The target is the acyl carrier protein of the Act minimal polyketide synthase from actinomycetes: MRLTQADLVRAIRAAAGDSELADLDGDILELRFDELGYDSLALLEVAATLRRTHGITVPEDAVVELGTPAELLRFVNEGVR

The starting binder is an antibody Fv: VH: EVQLVQSGAEVKKPGESLKISCKGSGYTSKIYRIGWVRQMPGKGLEWMGMIVARVDLVYYSEKFKVQVTISADKSISTAYLQWSSLKASDTAMYYCARPKSGWSTELFYWGQGTLVTVSS VL: DIVMTQTPLSLSVTPGQPASISCRSSQSLLERNGFTYLHWYLQKPGQSPQLLIYEASNRASGVPDRFSGSGSGTDFTLKISRVEAEDVGVYYCMQTLHNTGTFGQGTKVEIK

The site is largely helical and rich in acidic residues, including the target's Glu30, Asp34, Glu35, Asp61, Glu65 and Glu71. Among them sit Arg32, Arg74 and nonpolar residues such as Phe33, Leu43, Val64, Leu66 and Phe75.

Binder residues carry H: for the heavy chain or L: for the light chain, and target residues have no prefix. Numbering runs sequentially along each chain. All structures and binding outcomes here are computed, with nothing measured in the lab. Each trial alters the incumbent, the best design so far, and is judged against it.

The first trial makes H:Tyr59Phe in CDR-H2, and predicted affinity falls sharply. The tyrosine rests against Glu71 and hydrogen bonds to it, while phenylalanine lacks the hydroxyl for that bond. This is a plausible cause, but the variant's modelled placement is too uncertain to confirm it. The starting design remains the incumbent.

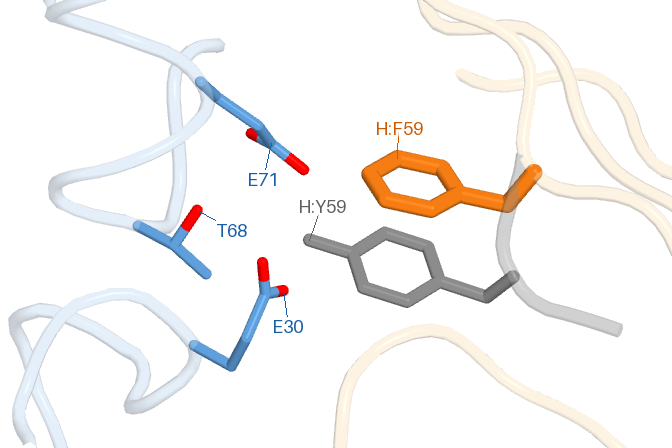
H:Tyr59Phe, with the old side chain in gray, the new one in orange and the target's Glu30, Thr68 and Glu71 in blue. Only one of the repeated predictions is pictured each time, with dashes for its possible hydrogen bonds; only those that persist from model to model count as bonds in the text.

L:Phe35Lys, in CDR-L1, is predicted to be beneficial. The phenylalanine only grazes Asp34, whereas lysine forms a salt bridge with it. A positive charge seems a better neighbour for this carboxylate than an underused ring, and the substitution is kept.

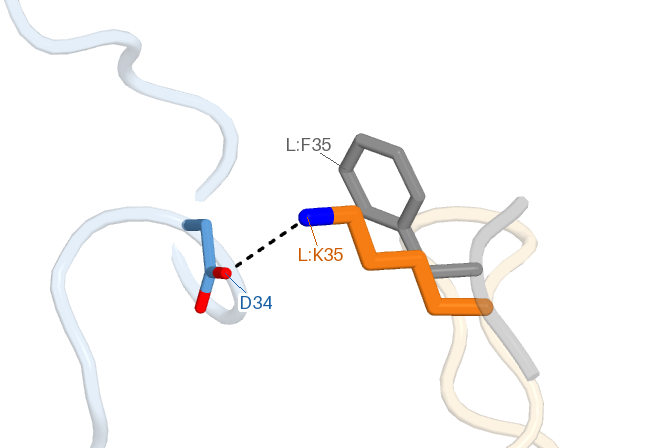
L:Phe35Lys beside the target's Asp34.

With H:Lys30Thr and L:Glu31Arg together, predicted affinity rises. Neither lysine nor threonine at the CDR-H1 position holds a lasting contact in this comparison. In CDR-L1, the glutamate puts a negative charge next to Glu35, and arginine turns that repulsion into a salt bridge. The charge reversal is the likelier explanation, though it is not tested alone. Both substitutions join the incumbent.

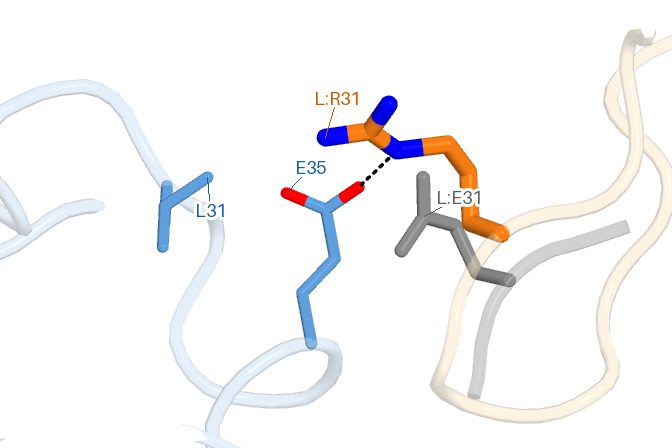
L:Glu31Arg with the target's Leu31 and Glu35.

Next comes H:Arg54Leu in CDR-H2, which is superior by the score. Leucine gives up the arginine's salt bridge to Asp61, keeps the packing against Ala62 and Phe75, and adds Leu66. Elsewhere, H:Arg98 pairs with Glu65, and the backbones of H:Gly102 and Val64 form a hydrogen bond. Even on an acidic target, a nonpolar patch apparently suits a nonpolar side chain. The leucine is carried forward.

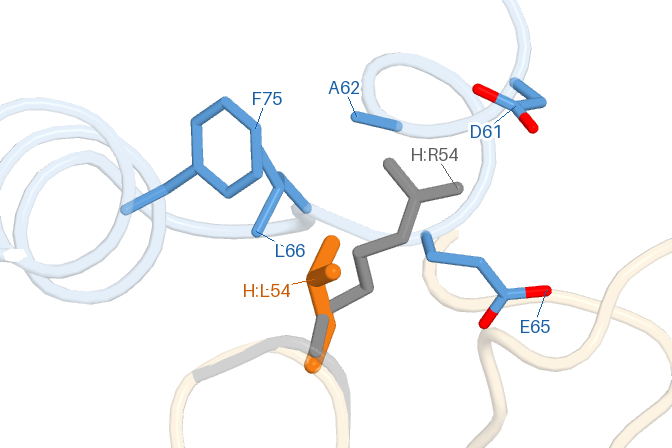
H:Arg54Leu among the target's Asp61, Ala62, Glu65, Leu66 and Phe75.

For L:Asn99Gly in CDR-L3, the predicted effect is negative. Asparagine hydrogen bonds to Arg32 and the backbone of Glu30, while glycine merely brushes Arg32. Losing those two bonds probably accounts for the decline, and the asparagine stays.

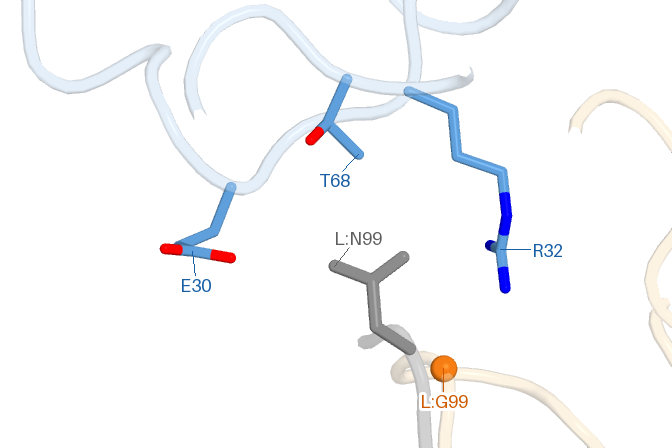
L:Asn99Gly near the target's Glu30, Arg32 and Thr68.

Combining H:Tyr32Arg with H:Val55Ala is expected to help. In CDR-H1, the tyrosine hardly reaches Glu65, but arginine lies against it and forms a salt bridge, as H:Arg98 loses its own. In CDR-H2, alanine trades valine's packing against Arg74 and Phe75 for contact with Glu71, retaining the backbone hydrogen bond to Arg74. New hydrogen bonds also link H:Thr30 to Asp61 and the H:Arg33 backbone to Glu65. CDR-H1 may be better seated, but the credit cannot be divided. This pair becomes part of the incumbent.

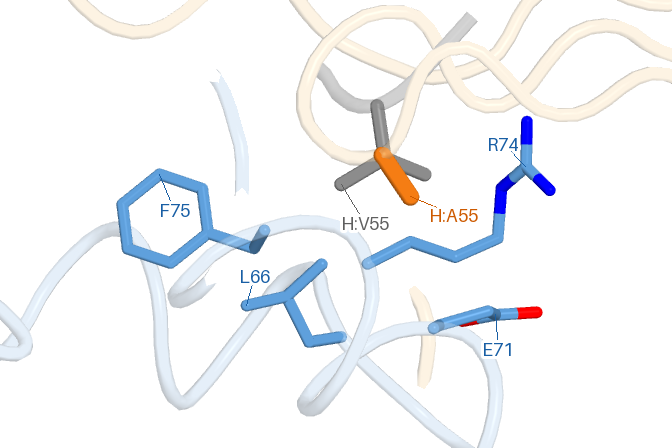
H:Val55Ala with the target's Leu66, Glu71, Arg74 and Phe75.

H:Thr105Trp in CDR-H3, paired with L:His98Trp in CDR-L3, is inferior by the score. The first tryptophan leans on Arg32 as threonine does, and the second skims it just as histidine does. The larger rings find no new partners, and CDR-H1 loses its recently gained hydrogen bonds, perhaps because the bulk disturbs the fit. Neither is kept.

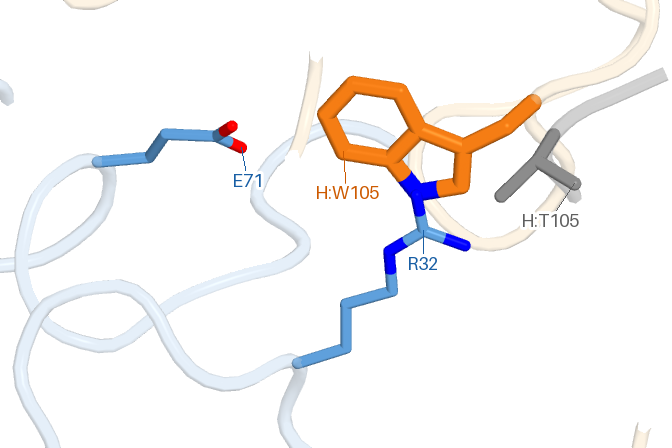
H:Thr105Trp beside the target's Arg32 and Glu71.

Together, H:Ser101Asn and L:Asn99Leu are predicted to be strongly deleterious. The CDR-H3 position stays at the fringe of Val64 and Glu65 with either residue. In CDR-L3, leucine sits against Glu30 and Thr68 but cannot replace asparagine's hydrogen bonds. Read alongside the glycine result, this suggests that polar contacts matter there, although either substitution could contribute. The incumbent stands.

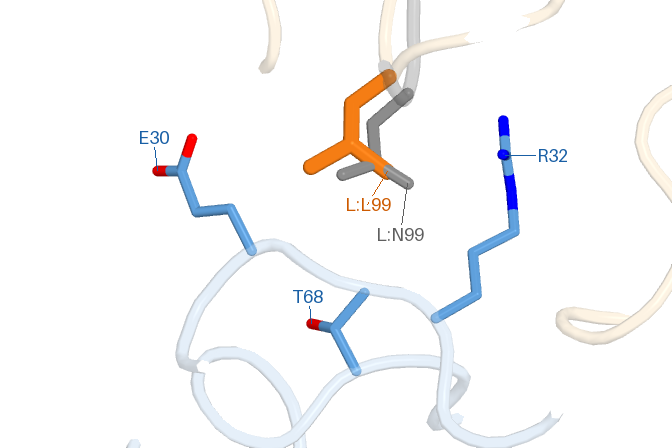
L:Asn99Leu with the target's Glu30, Arg32 and Thr68.

With H:Ser29Lys and H:Arg33Phe, both in CDR-H1, predicted affinity falls steeply. Serine's contact with Asp61 is marginal, and lysine finds no lasting partner. Phenylalanine still touches Glu65 but forfeits the arginine's hydrogen bonds and its salt bridges to Glu65 and Glu71. An uncharged ring between two carboxylates is the likelier problem, and the pair is dropped.

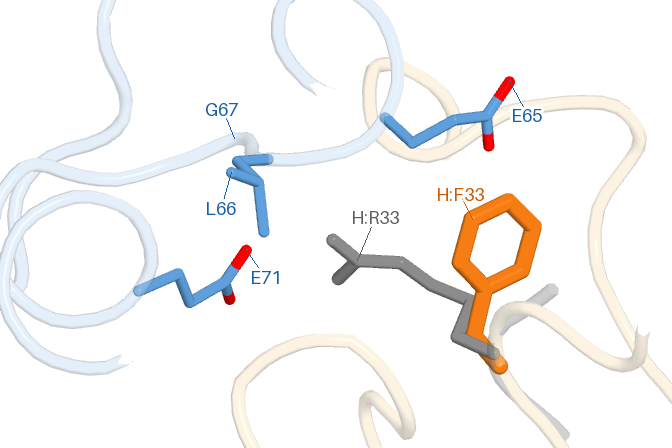
H:Arg33Phe among the target's Glu65, Leu66, Gly67 and Glu71.

The combination of L:Asn33Leu and L:Thr96Tyr is expected to hurt considerably. In CDR-L1, asparagine lies against Asp34 and Glu35, whereas leucine exchanges Asp34 for Leu21. In CDR-L3, the threonine's backbone hydrogen bond to Arg32 disappears, and tyrosine offers nothing steady in return. Small polar residues may fit this charged surface better, but the two effects cannot be separated. Both are set aside.

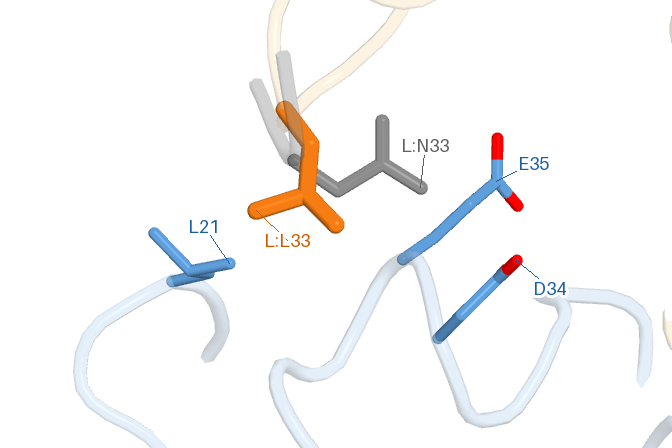
L:Asn33Leu near the target's Leu21, Asp34 and Glu35.

H:Trp103Arg, in CDR-H3, has a large negative predicted effect. Tryptophan nestles among Phe33, Asp34, Tyr38, Asp39, Ser40, Leu43 and Val64, with hydrogen bonds to the backbones of Val63 and Leu66. With arginine, the binder shifts on the target and the new side chain pairs with Glu20 instead. That salt bridge appears to be poor compensation, and the incumbent is unchanged.

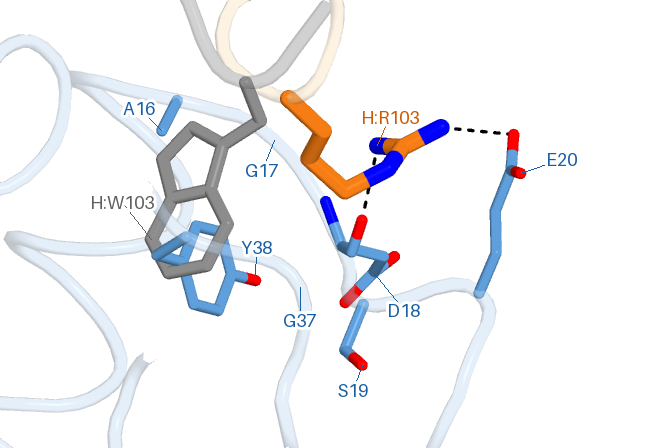
H:Trp103Arg, with the old binder overlaid on the new pose, near the target's Asp18, Glu20 and Tyr38.

At the same position, H:Trp103Gly is far inferior by the score. The tryptophan's extensive packing gives way to faint contact with Arg32, Asp34 and Val64. Because glycine adds no charge, the result suggests that losing the ring is costly in itself. Tryptophan stays.

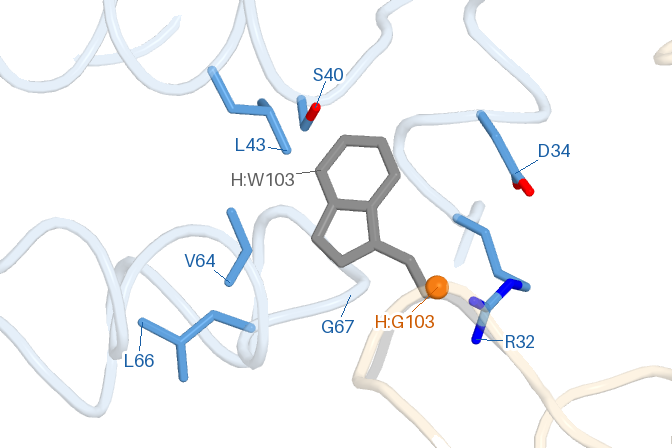
H:Trp103Gly with the target's Arg32, Asp34, Leu43, Val64 and Leu66.

Back in CDR-H2, H:Ala55Pro makes predicted affinity fall markedly. Proline reaches Phe75 and Glu78 but loses alanine's contact with Glu71 and its backbone hydrogen bond to Arg74. The salt bridge from H:Arg32 to Glu65 also goes. Valine and alanine both support that backbone bond, so proline's rigid ring may distort the loop. Alanine is retained.

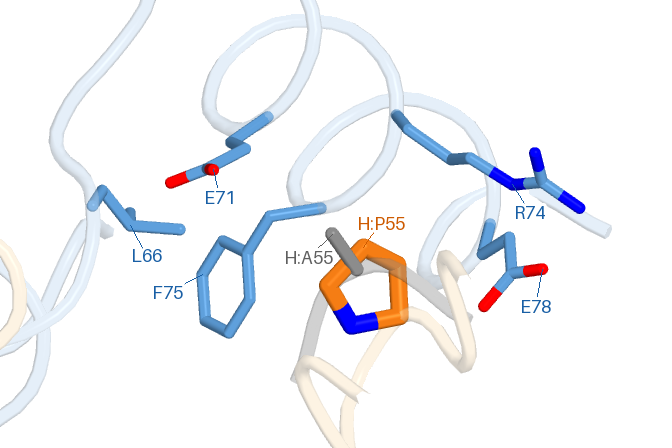
H:Ala55Pro among the target's Leu66, Glu71, Arg74, Phe75 and Glu78.

H:Arg33Lys with H:Tyr59Lys is predicted to be deleterious. H:Lys33 preserves the salt bridge to Glu71 but none of the arginine's contacts with Glu65. H:Lys59 leaves Glu71, the tyrosine's partner, to pair with Glu30. Charge alone seems insufficient, perhaps because lysine lacks arginine's branched hydrogen-bonding tip, though the missing tyrosine could also be responsible. Neither lysine is carried forward.

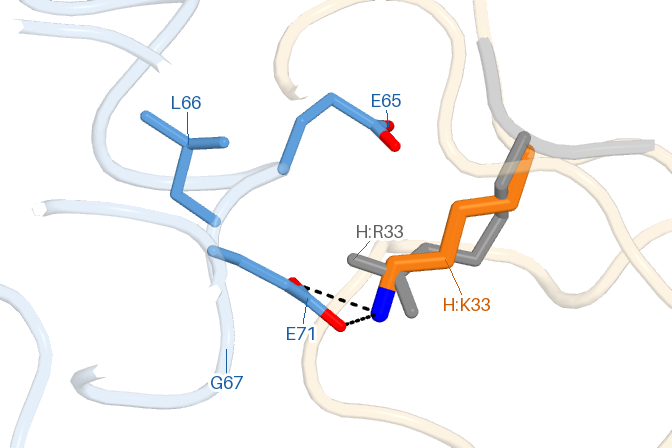
H:Arg33Lys beside the target's Glu65, Leu66, Gly67 and Glu71.

H:Trp103Met is expected to hurt a great deal. Methionine contacts Asp34 and Asp39 and makes a backbone hydrogen bond to Arg32, but misses the rest of tryptophan's partners, including Phe33, Leu43 and Val64. A flexible nonpolar chain apparently cannot stand in for the broad indole ring, so the incumbent holds.

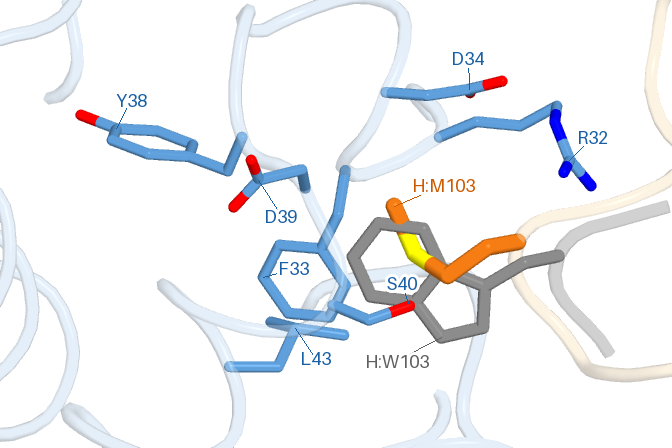
H:Trp103Met with the target's Arg32, Phe33, Asp34, Asp39 and Leu43.

For H:Val52His and H:Tyr59Asn, both in CDR-H2, the predicted effect is strongly negative. Histidine keeps valine's contact with Glu71 and adds hydrogen bonds to it and to the Glu65 backbone. The short asparagine, however, loses tyrosine's hold on Glu71, and CDR-H1 sheds hydrogen bonds to Asp61 and Glu65. Loss of the tyrosine fits the earlier results as an explanation, but crowding by histidine is also possible. The pair is rejected.

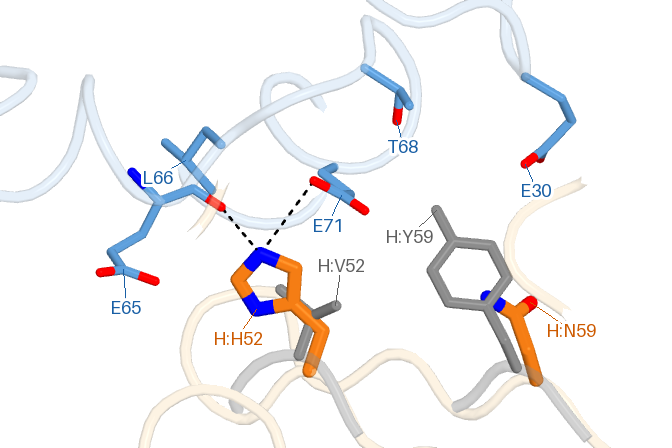
H:Val52His and H:Tyr59Asn among the target's Glu30, Glu65, Leu66, Thr68 and Glu71.

The best design overall carries H:Lys30Thr, H:Tyr32Arg, H:Arg54Leu, H:Val55Ala, L:Glu31Arg and L:Phe35Lys. It is far superior to the start by the score, and its interface is modelled with confidence.

Its sequence is: VH: EVQLVQSGAEVKKPGESLKISCKGSGYTSTIRRIGWVRQMPGKGLEWMGMIVALADLVYYSEKFKVQVTISADKSISTAYLQWSSLKASDTAMYYCARPKSGWSTELFYWGQGTLVTVSS VL: DIVMTQTPLSLSVTPGQPASISCRSSQSLLRRNGKTYLHWYLQKPGQSPQLLIYEASNRASGVPDRFSGSGSGTDFTLKISRVEAEDVGVYYCMQTLHNTGTFGQGTKVEIK

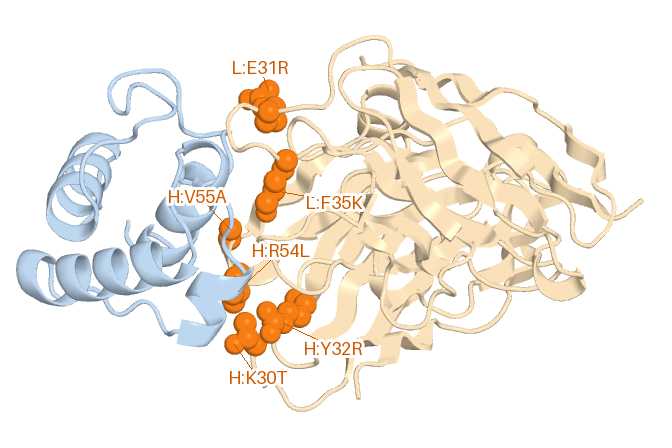
The whole final complex, with the target in pale blue, the binder in pale orange and side chains that differ from the start as orange spheres.

Against this target, the predictions favor an interface built around H:Trp103, whose broad packing is not replaced by arginine, glycine or methionine. Around it they favor positive side chains facing particular carboxylates: H:Arg33 between Glu65 and Glu71, L:Lys35 at Asp34 and, on the evidence of paired substitutions, H:Arg32 at Glu65 and L:Arg31 at Glu35. They also favor hydrogen-bonding side chains at H:Tyr59 and L:Asn99, and the nonpolar H:Leu54 against Ala62 and Phe75.

The same predictions argue against an acidic residue facing Glu35, proline in place of H:Ala55, extra bulk that finds no new partner, and nonpolar replacements for the side chains that hydrogen bond to Glu30, Arg32 or Glu71.